This site posed a mixed chemical problem: a binder had to cover nonpolar side chains while also accommodating charged groups and exposed loop backbone, which give up water only at a cost. The target was a flavin reductase like domain-containing protein from Actinomycetes, and the starting binder was a helical minibinder of 63 residues. Every structure and every effect on binding described here was computed, not measured.

Target sequence: MNSTQTDRIVEQSSIAPSAELPVNVAAPTEQTPNFVEAMRVLATGVVILTVDVDGQPWGVTISSCSSLSAAPPRLVCSLKSNSAAAAAIASGDRFGINILSAAQVDLAASSAQPGTPKFLHPDVLIHRDNPEVATPQIAGALYNLDCEVVSRVQIIEHDLVVGQVRWSNCGPEHDPLLYFNKSFRALARQT

Starting binder sequence: MSEFLKEFLEALFKRVEKSKDKRLRKLAIRFLFFLSRFFRKSGDKESMRIIEEYFNKFVLRAR

A model of the two together, with the target as the first chain:
């Protein structure tokens, strides 16, 4: 049980192919630090941030979620300020954090894909009638967290959003989905 | 086809933007959800991109 075959994603959305584009992006090794390459090897967990947008469940894959404090329970996410995600949170003050299992790579990939509306199909959601939960909850995740925004600061072109966890659910899966070196990964299991 | 979709969604966006009727906005978002499922099924990637563009416009205008 070794590796997943997810490295068929050849070109990120960040640049057009050089054969078509006359403007060349400067080689990183000569003019800029290799910051992007360094961040690619910082392995992270994968979450889907969820919002109820006017009655429609919506979600986007992010890897920028970190714990901020345990008491009170708070987390922080980084979002591009002009993204639909940043705007969706600003329209209501609740958002969900769904910590994905290794079985959810396809959902993570589709919810990250540029040029695709990030609506969530009802079949991927937990259908519970719980008035304390205000956000879509993804079934099969390791954990679902329902958060209230308690602080938001814009730093240049990004928002740092601090959420206080108001409700949580432990899901049925135990193996995390990871992101490392431009691909989704799972833990190697030995025992 | 995608040309007609874009013209239609632009007209819808302008009407919703001028209206202060929150129900019209909810219906427009629900319509985008329906369209996204339809064009995903047919594999029409350009129409999907257009739908995402207009979803983003609707959401960004909410604030």
């Amino acid at each position: 049980m070794n590796s997943t075959q997810t490295d068929r994603i050849v070109e990120q959305s960040s640049i057009a192919p050089s054969a078509e584009l006359p403007v060349n992006v400067a080689a990183p090794t000569e003019q800029t630090p290799n910051f992007v390459e360094a961040m690619r090897v910082l392995a992270t967990g994968v979450v889907i941030l969820t919002v109820d947008v006017d009655g429609q469940p919506w979600g986007v894959t992010i890897s920028s979620c970190s714990s901020l404090s345990a008491a009170p329970p708070r987390l922080v996410c980084s979002l591009k300020s002009n993204s639909a995600a940043a705007a969706a949170i600003a329209s209501g003050d609740r958002f969900g954090i769904n910590i994905l299992s290794a079985a959810q790579v396809d959902l993570a990939a589709s919810s990250a894909q540029p040029g695709t509306p990030k609506f969530l199909h009802p079949d991927v959601l937990i259908h519970r009638d719980n008035p304390e939960v205000a956000t879509p909850q993804i079934a099969g995740a390791l954990y679902n967290l329902d958060c209230e925004v308690v602080s938001r600061v814009q730093i240049i072109e990004h928002d740092l959003v601090v959420g206080q966890v108001r409700w949580s659910n432990c899901g049925p899966e135990h193996d995390p989905l990871l992101y490392f070196n431009k691909s989704f990964r799972a833990l190697a299991r030995q025992t | 086809m995608s040309e007609f979709l874009k013209e239609f969604l632009e007209a819808l966006f302008k009407r919703v933007e001028k209206s202060k009727d929150k129900r019209l906005r909810k219906l427009a978002i629900r319509f985008l959800f329906f369209l996204s499922r339809f064009f995903r099924k047919s594999g029409d990637k350009e129409s999907m991109r257009i739908i995402e563009e207009y979803f983003n416009k609707f959401v960004l205008r909410a604030r």

The binder's second helix lay across target Asp54, Gln56 and Phe119. Its third helix ran from the target loop at Gly115, Thr116 and Pro117, past Val53 and Trp58, to a target helix bearing Ala87 and Ala88. Each round edited the best design so far, called the working design, and was compared with it.

## Round 1: position 60

The sequence with leucine 60 changed to arginine was predicted to bind about as tightly as before. Near the end of the third helix, leucine had rested on target Ala87. Arginine instead hydrogen bonded to the backbone of target Asn82, while binder Asn56 picked up target Ala84. The exchange appeared even, and the edit was not kept.

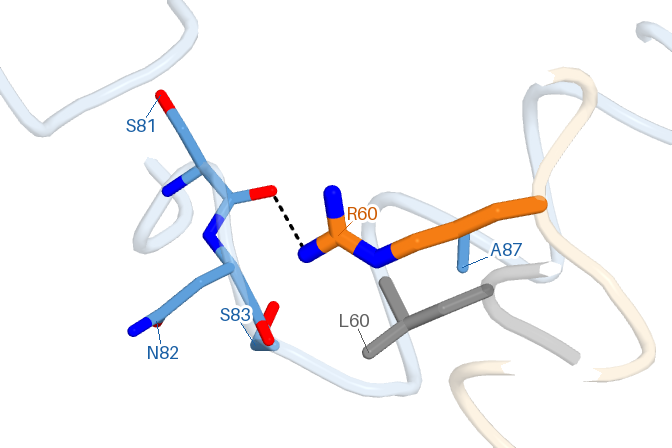
Leucine 60 to arginine near target Asn82 and Ala87, with the old side chain gray, the new one orange and target residues blue. Only one of the repeated predictions is pictured each time, with dashes for its possible hydrogen bonds; the discussion ignores those that don't recur across predictions.

## Round 2: positions 30 and 55

Changing arginine 30 to lysine and phenylalanine 55 to methionine moved predicted binding sharply downward. Arg30, on the second helix, had touched target Gln56, and Phe55, on the third, had sat against target Val53, Trp58 and Phe119. The variant could not be placed reliably on the target, and this round could not separate the two edits. Both were dropped.

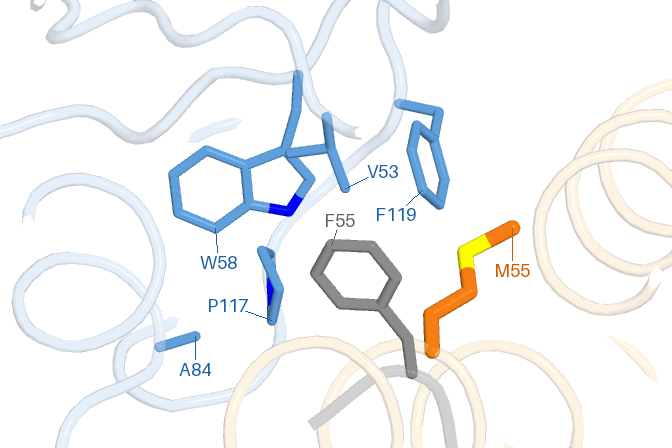
Phenylalanine 55 to methionine among target Val53, Trp58 and Phe119.

## Round 3: position 52

Swapping glutamate 52 for glycine left a much weaker predicted binder, with no dependable docked structure. From the third helix, glutamate had lain along target Gly115, Thr116 and Pro117, hydrogen bonding to the backbone of the first two and forming a salt bridge with target Lys118. Glycine offered that loop no side chain and may also have loosened the helix. Glutamate stayed.

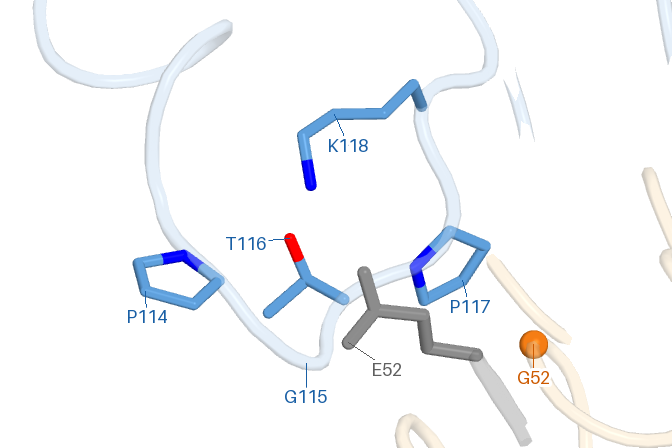
Glutamate 52 to glycine beside target Gly115, Thr116, Pro117 and Lys118.

## Round 4: positions 52 and 63

In the modelled complex, the variant with glutamate 52 to tryptophan and arginine 63 to histidine bound far less favorably than the working design. Its placement was uncertain. A bulky ring may have suited the target's Gly115 loop poorly, but the terminal Arg63, which had touched target Ala90, changed too. Neither edit was kept.

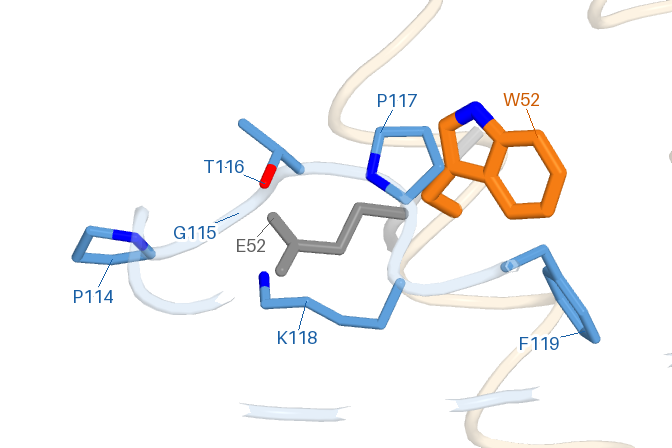
Glutamate 52 to tryptophan beside the target loop from Pro114 to Phe119.

## Round 5: position 29

The sequence carrying isoleucine 29 to tyrosine was predicted to bind more tightly. On the second helix, isoleucine had met target Gln56 and Phe119, whereas tyrosine lay against Val53, Asp54 and Gln56. Binder Phe33 gained target His121, and binder Arg30 lost target Gln56. A broad ring with a polar tip plausibly suited this partly nonpolar, partly polar patch. This became the working design.

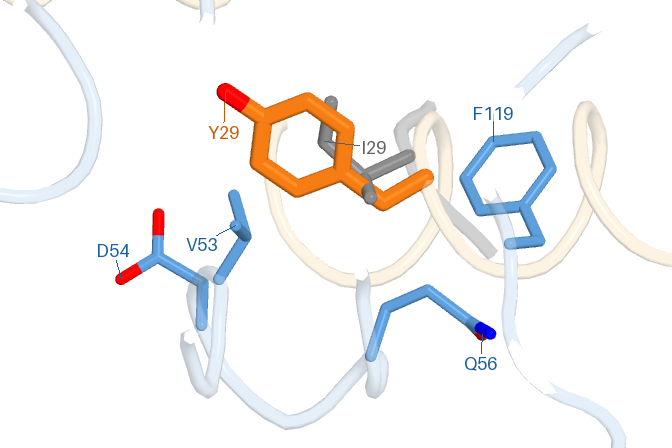
Isoleucine 29 to tyrosine near target Val53, Asp54, Gln56 and Phe119.

## Round 6: position 36

With serine 36 changed to alanine, predicted binding fell steeply, and no trustworthy complex emerged. This second-helix serine had nestled against target Pro117 and Phe119. Only a hydroxyl was removed, and it had shown no hydrogen bond to the target, so the contacts did not explain so large a loss. Serine was retained.

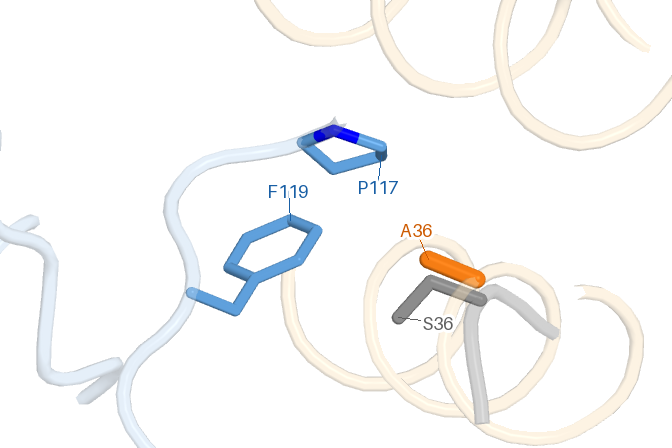
Serine 36 to alanine near target Pro117 and Phe119, with the variant laid onto the earlier design's pose.

## Round 7: positions 33 and 60

Swapping phenylalanine 33 for alanine and leucine 60 for arginine gave a stronger predicted binder. On the second helix, Ala33 kept target Gln56 and Phe119 but gave up His121. Arg60 again traded target Ala87 for a hydrogen bond to the Asn82 backbone, and binder Arg40 gained one to the backbone of target Pro117.

The smaller residue may have let the helix settle closer. Arg60 alone had made little difference in an earlier design, but Ala33 was never tried alone, so the gain belonged to the pair. Both were carried forward.

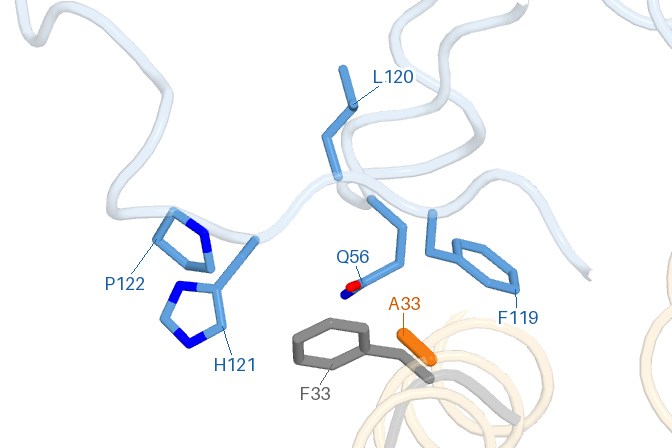
Phenylalanine 33 to alanine near target Gln56, Phe119 and His121.

## Round 8: position 55

Modelled on its own, phenylalanine 55 to methionine bound far less favorably than the working design and had no reliable placement. The ring had been contacting target Val53, Trp58, Ala84 and Phe119. Methionine is also nonpolar, but its flexible chain probably could not reproduce a flat ring's fit. The edit was rejected, and it could by itself have accounted for round 2.

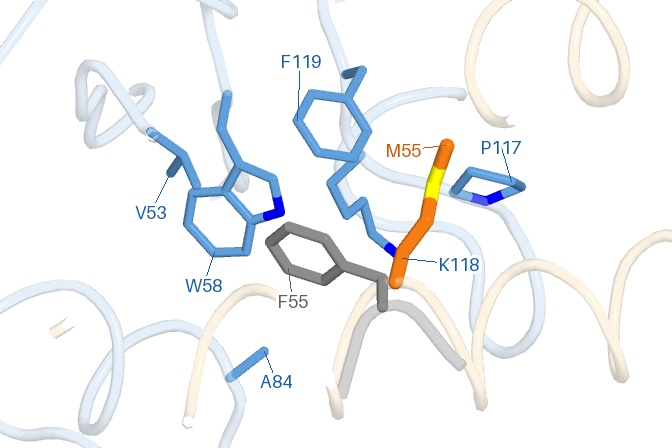
Phenylalanine 55 to methionine among target Val53, Trp58, Ala84 and Phe119.

## Round 9: positions 25 and 55

The sequence containing arginine 25 to glutamate and phenylalanine 55 to tryptophan was predicted to bind much more loosely, with no convincing docked arrangement. Arg25, on the second helix, had only grazed target Asp54, but glutamate could have repelled that acid. Tryptophan may also have been too large for the space Phe55 filled. The effects could not be separated, and both edits were dropped.

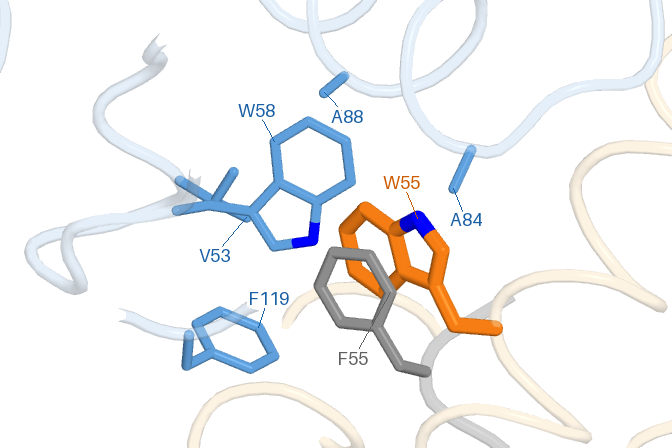
Phenylalanine 55 to tryptophan among target Val53, Trp58, Ala84 and Phe119.

## Round 10: positions 48 and 49

Methionine 48 to glutamate, together with arginine 49 to lysine, sent predicted binding far downward and left the complex ill defined. On the third helix, Met48 had covered target Thr116 and Pro117, while the Arg49 backbone had hydrogen bonded to that of target Gly115. Lysine could in principle make the same bond, so a charge against the proline seemed the likelier problem, though it was not isolated. Neither edit was kept.

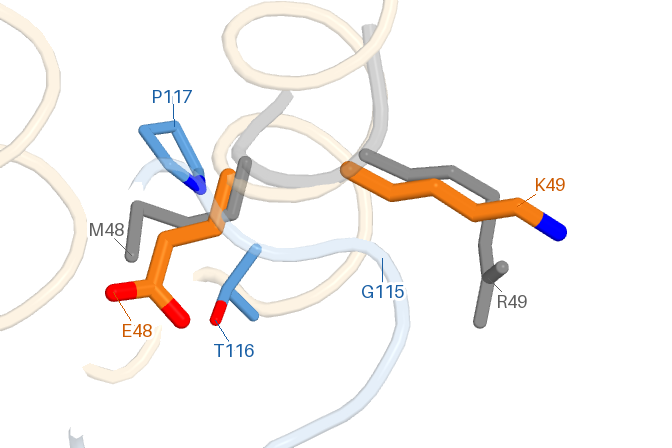
Methionine 48 to glutamate and arginine 49 to lysine beside target Gly115, Thr116 and Pro117.

## Round 11: positions 48 and 52

Replacing methionine 48 with leucine and glutamate 52 with tyrosine produced a much weaker predicted binder. Leu48 held target Pro117 but lost Thr116. Tyr52 still lay along the target loop, without glutamate's hydrogen bonds or salt bridge, and binder Arg49 lost its backbone bond to target Gly115. The large ring may have seated poorly there. The pair was discarded.

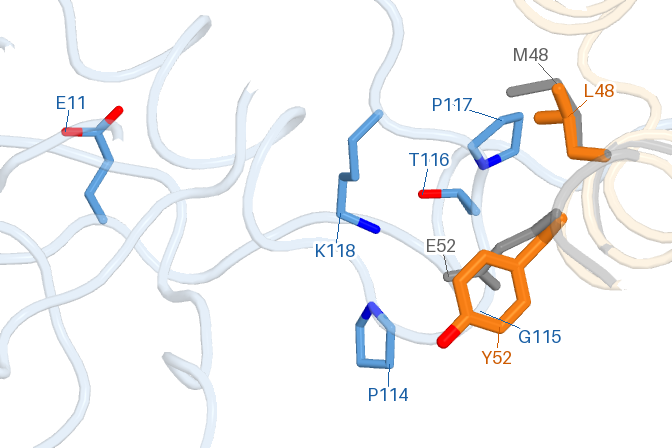
Glutamate 52 to tyrosine and methionine 48 to leucine along the target loop from Pro114 to Lys118.

## Round 12: position 48

In the computed complex, methionine 48 to leucine alone bound about as favorably as the working design. Leucine covered target Thr116 and Pro117 just as methionine had, suggesting that either nonpolar chain would serve. This pointed to Tyr52 as the main liability in round 11. Methionine stayed.

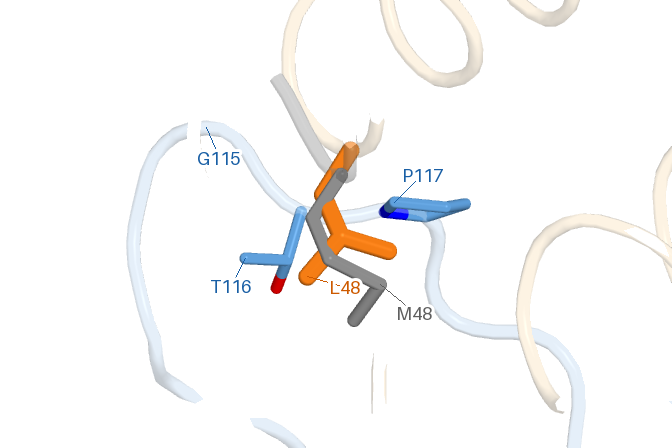
Methionine 48 to leucine against target Thr116 and Pro117.

## Round 13: position 59

The sequence with valine 59 changed to phenylalanine was predicted to bind far more loosely and could not be docked with confidence. Late in the third helix, valine had fitted against target Ala87 and Ala88. Those short side chains let the helices approach closely, probably leaving too little room for a ring. The edit was dropped.

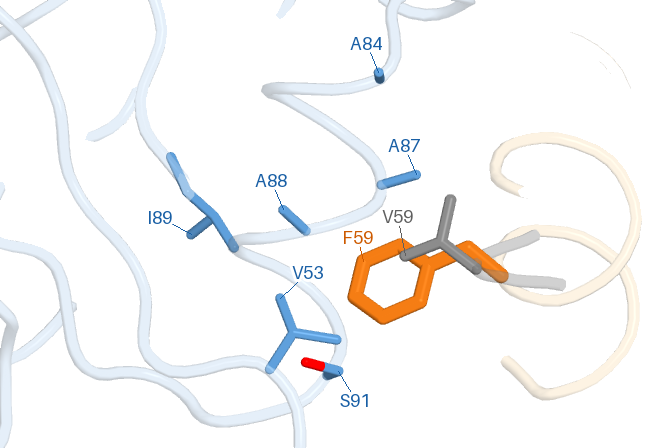
Valine 59 to phenylalanine near target Ala84, Ala87 and Ala88.

## Round 14: positions 52 and 59

Changing glutamate 52 to aspartate and valine 59 to isoleucine moved predicted binding upward. Asp52 stayed against target Gly115, Thr116 and Pro117 but lost the hydrogen bonds and the salt bridge to target Lys118. The backbone bond from binder Arg49 also disappeared, so these polar links were evidently dispensable here.

Ile59 met target Ala87 and Ala88 as valine had, perhaps more fully. The contacts did not clearly explain the gain, and neither edit could be credited alone. Both entered the working design.

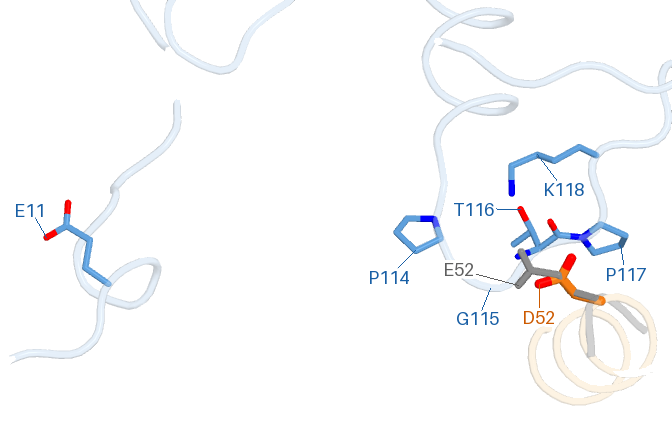
Glutamate 52 to aspartate beside target Gly115, Thr116, Pro117 and Lys118.

## Round 15: position 52

Swapping aspartate 52 for proline left a far weaker predicted binder with no settled position on the target. Proline lacks the amide hydrogen that a helix needs, so it probably distorted the segment facing target Gly115, Thr116 and Pro117. Aspartate was retained.

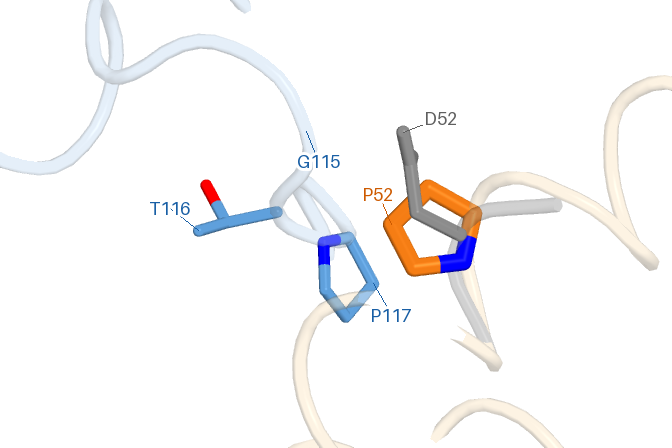
Aspartate 52 to proline near target Gly115, Thr116 and Pro117, with the variant laid onto the earlier design's pose.

## Round 16: position 29

As modelled, the tyrosine 29 to arginine variant bound far less favorably than the working design. Arginine formed a salt bridge with target Asp54, and binder Arg30 hydrogen bonded to that residue's backbone. However, tyrosine's contact with target Val53 vanished, binder Leu32 lost target Phe119, and binder Arg37 lost target His121. The new polar links apparently could not repay the lost packing, and tyrosine stayed.

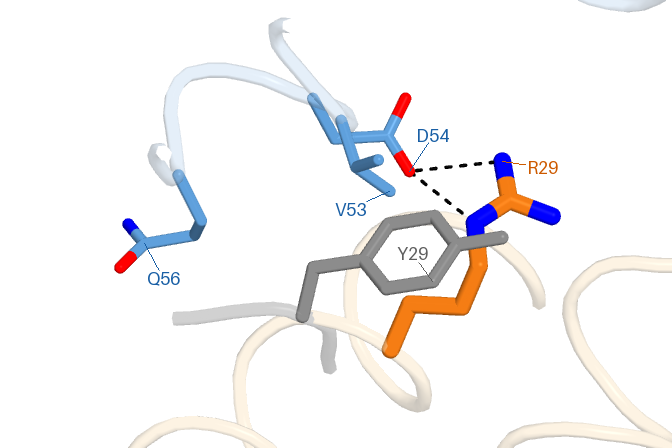
Tyrosine 29 to arginine near target Val53, Asp54 and Gln56.

## Round 17: position 37

The sequence containing arginine 37 to phenylalanine was predicted to bind more tightly. From the second helix, arginine had reached only target His121, whereas phenylalanine lay against Phe119, Leu120 and His121. An uncharged ring likely covered this largely nonpolar stretch of loop better. The edit was carried forward.

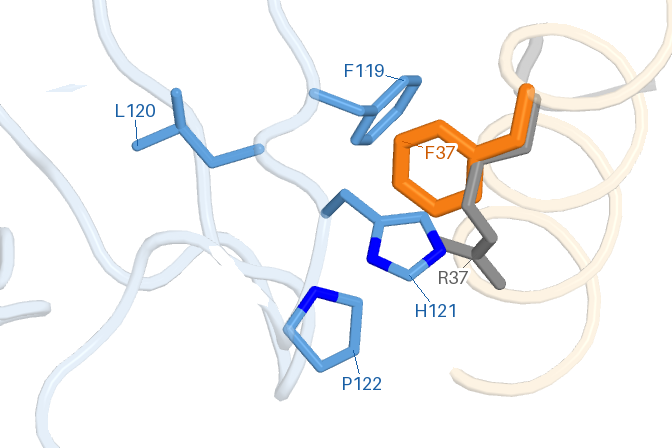
Arginine 37 to phenylalanine against target Phe119, Leu120 and His121.

## Round 18: position 4

Phenylalanine 4 to leucine moved predicted binding in neither direction to any real extent. The position lay on the first helix, and neither side chain made lasting contact with the target, which probably explained the indifference. The edit was not kept.

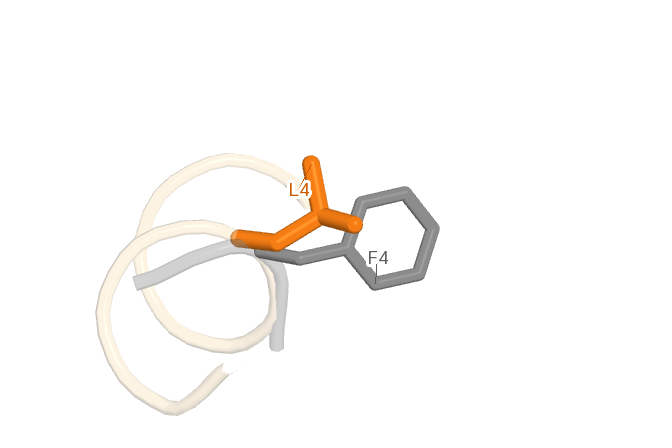
Phenylalanine 4 to leucine, with no target residue close enough to be drawn.

## The resulting design

The best design came from round 17 and differed from the start by Tyr29, Ala33, Phe37, Asp52, Ile59 and Arg60. It was predicted to bind far better than the starting design, with a confidently modelled interface.

Final binder sequence: MSEFLKEFLEALFKRVEKSKDKRLRKLAYRFLAFLSFFFRKSGDKESMRIIDEYFNKFIRRAR

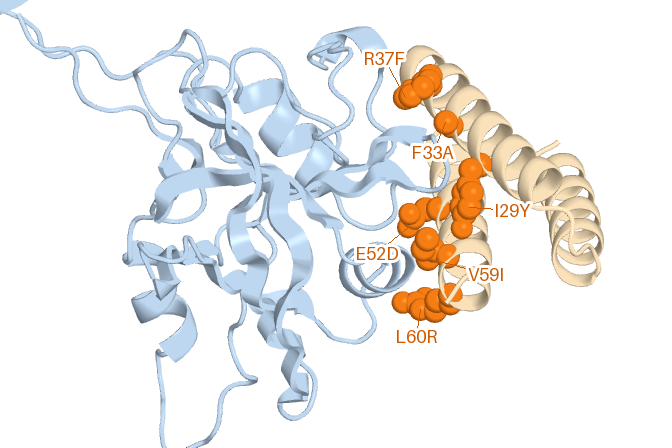
The whole final complex, with the target pale blue, the binder pale orange and side chains that differ from the start as orange spheres.

## What the target wanted

The predictions favored close, well-sized packing by the second and third helices. Three binder aromatics carried much of it: Phe55 against target Val53, Trp58, Ala84 and Phe119; Tyr29 against target Val53 and Asp54; and Phe37 against target Phe119, Leu120 and His121. Around them, the favored binder residues were alanine at 33, serine at 36, methionine or leucine at 48, a compact acid at 52, and valine or isoleucine at 59. Binder Arg25, Arg40 and Arg60 added polar links to target Asp54 and to the backbones of Pro117 and Asn82.

The predictions disfavored methionine at 55, arginine at 29, alanine at 36, a ring at 59, and glycine or proline at 52. Large aromatics at 52, tryptophan at 55 and glutamate at 25 or 48 also looked risky, though each was tried only alongside another edit. On this surface, an added salt bridge did not make up for lost fit.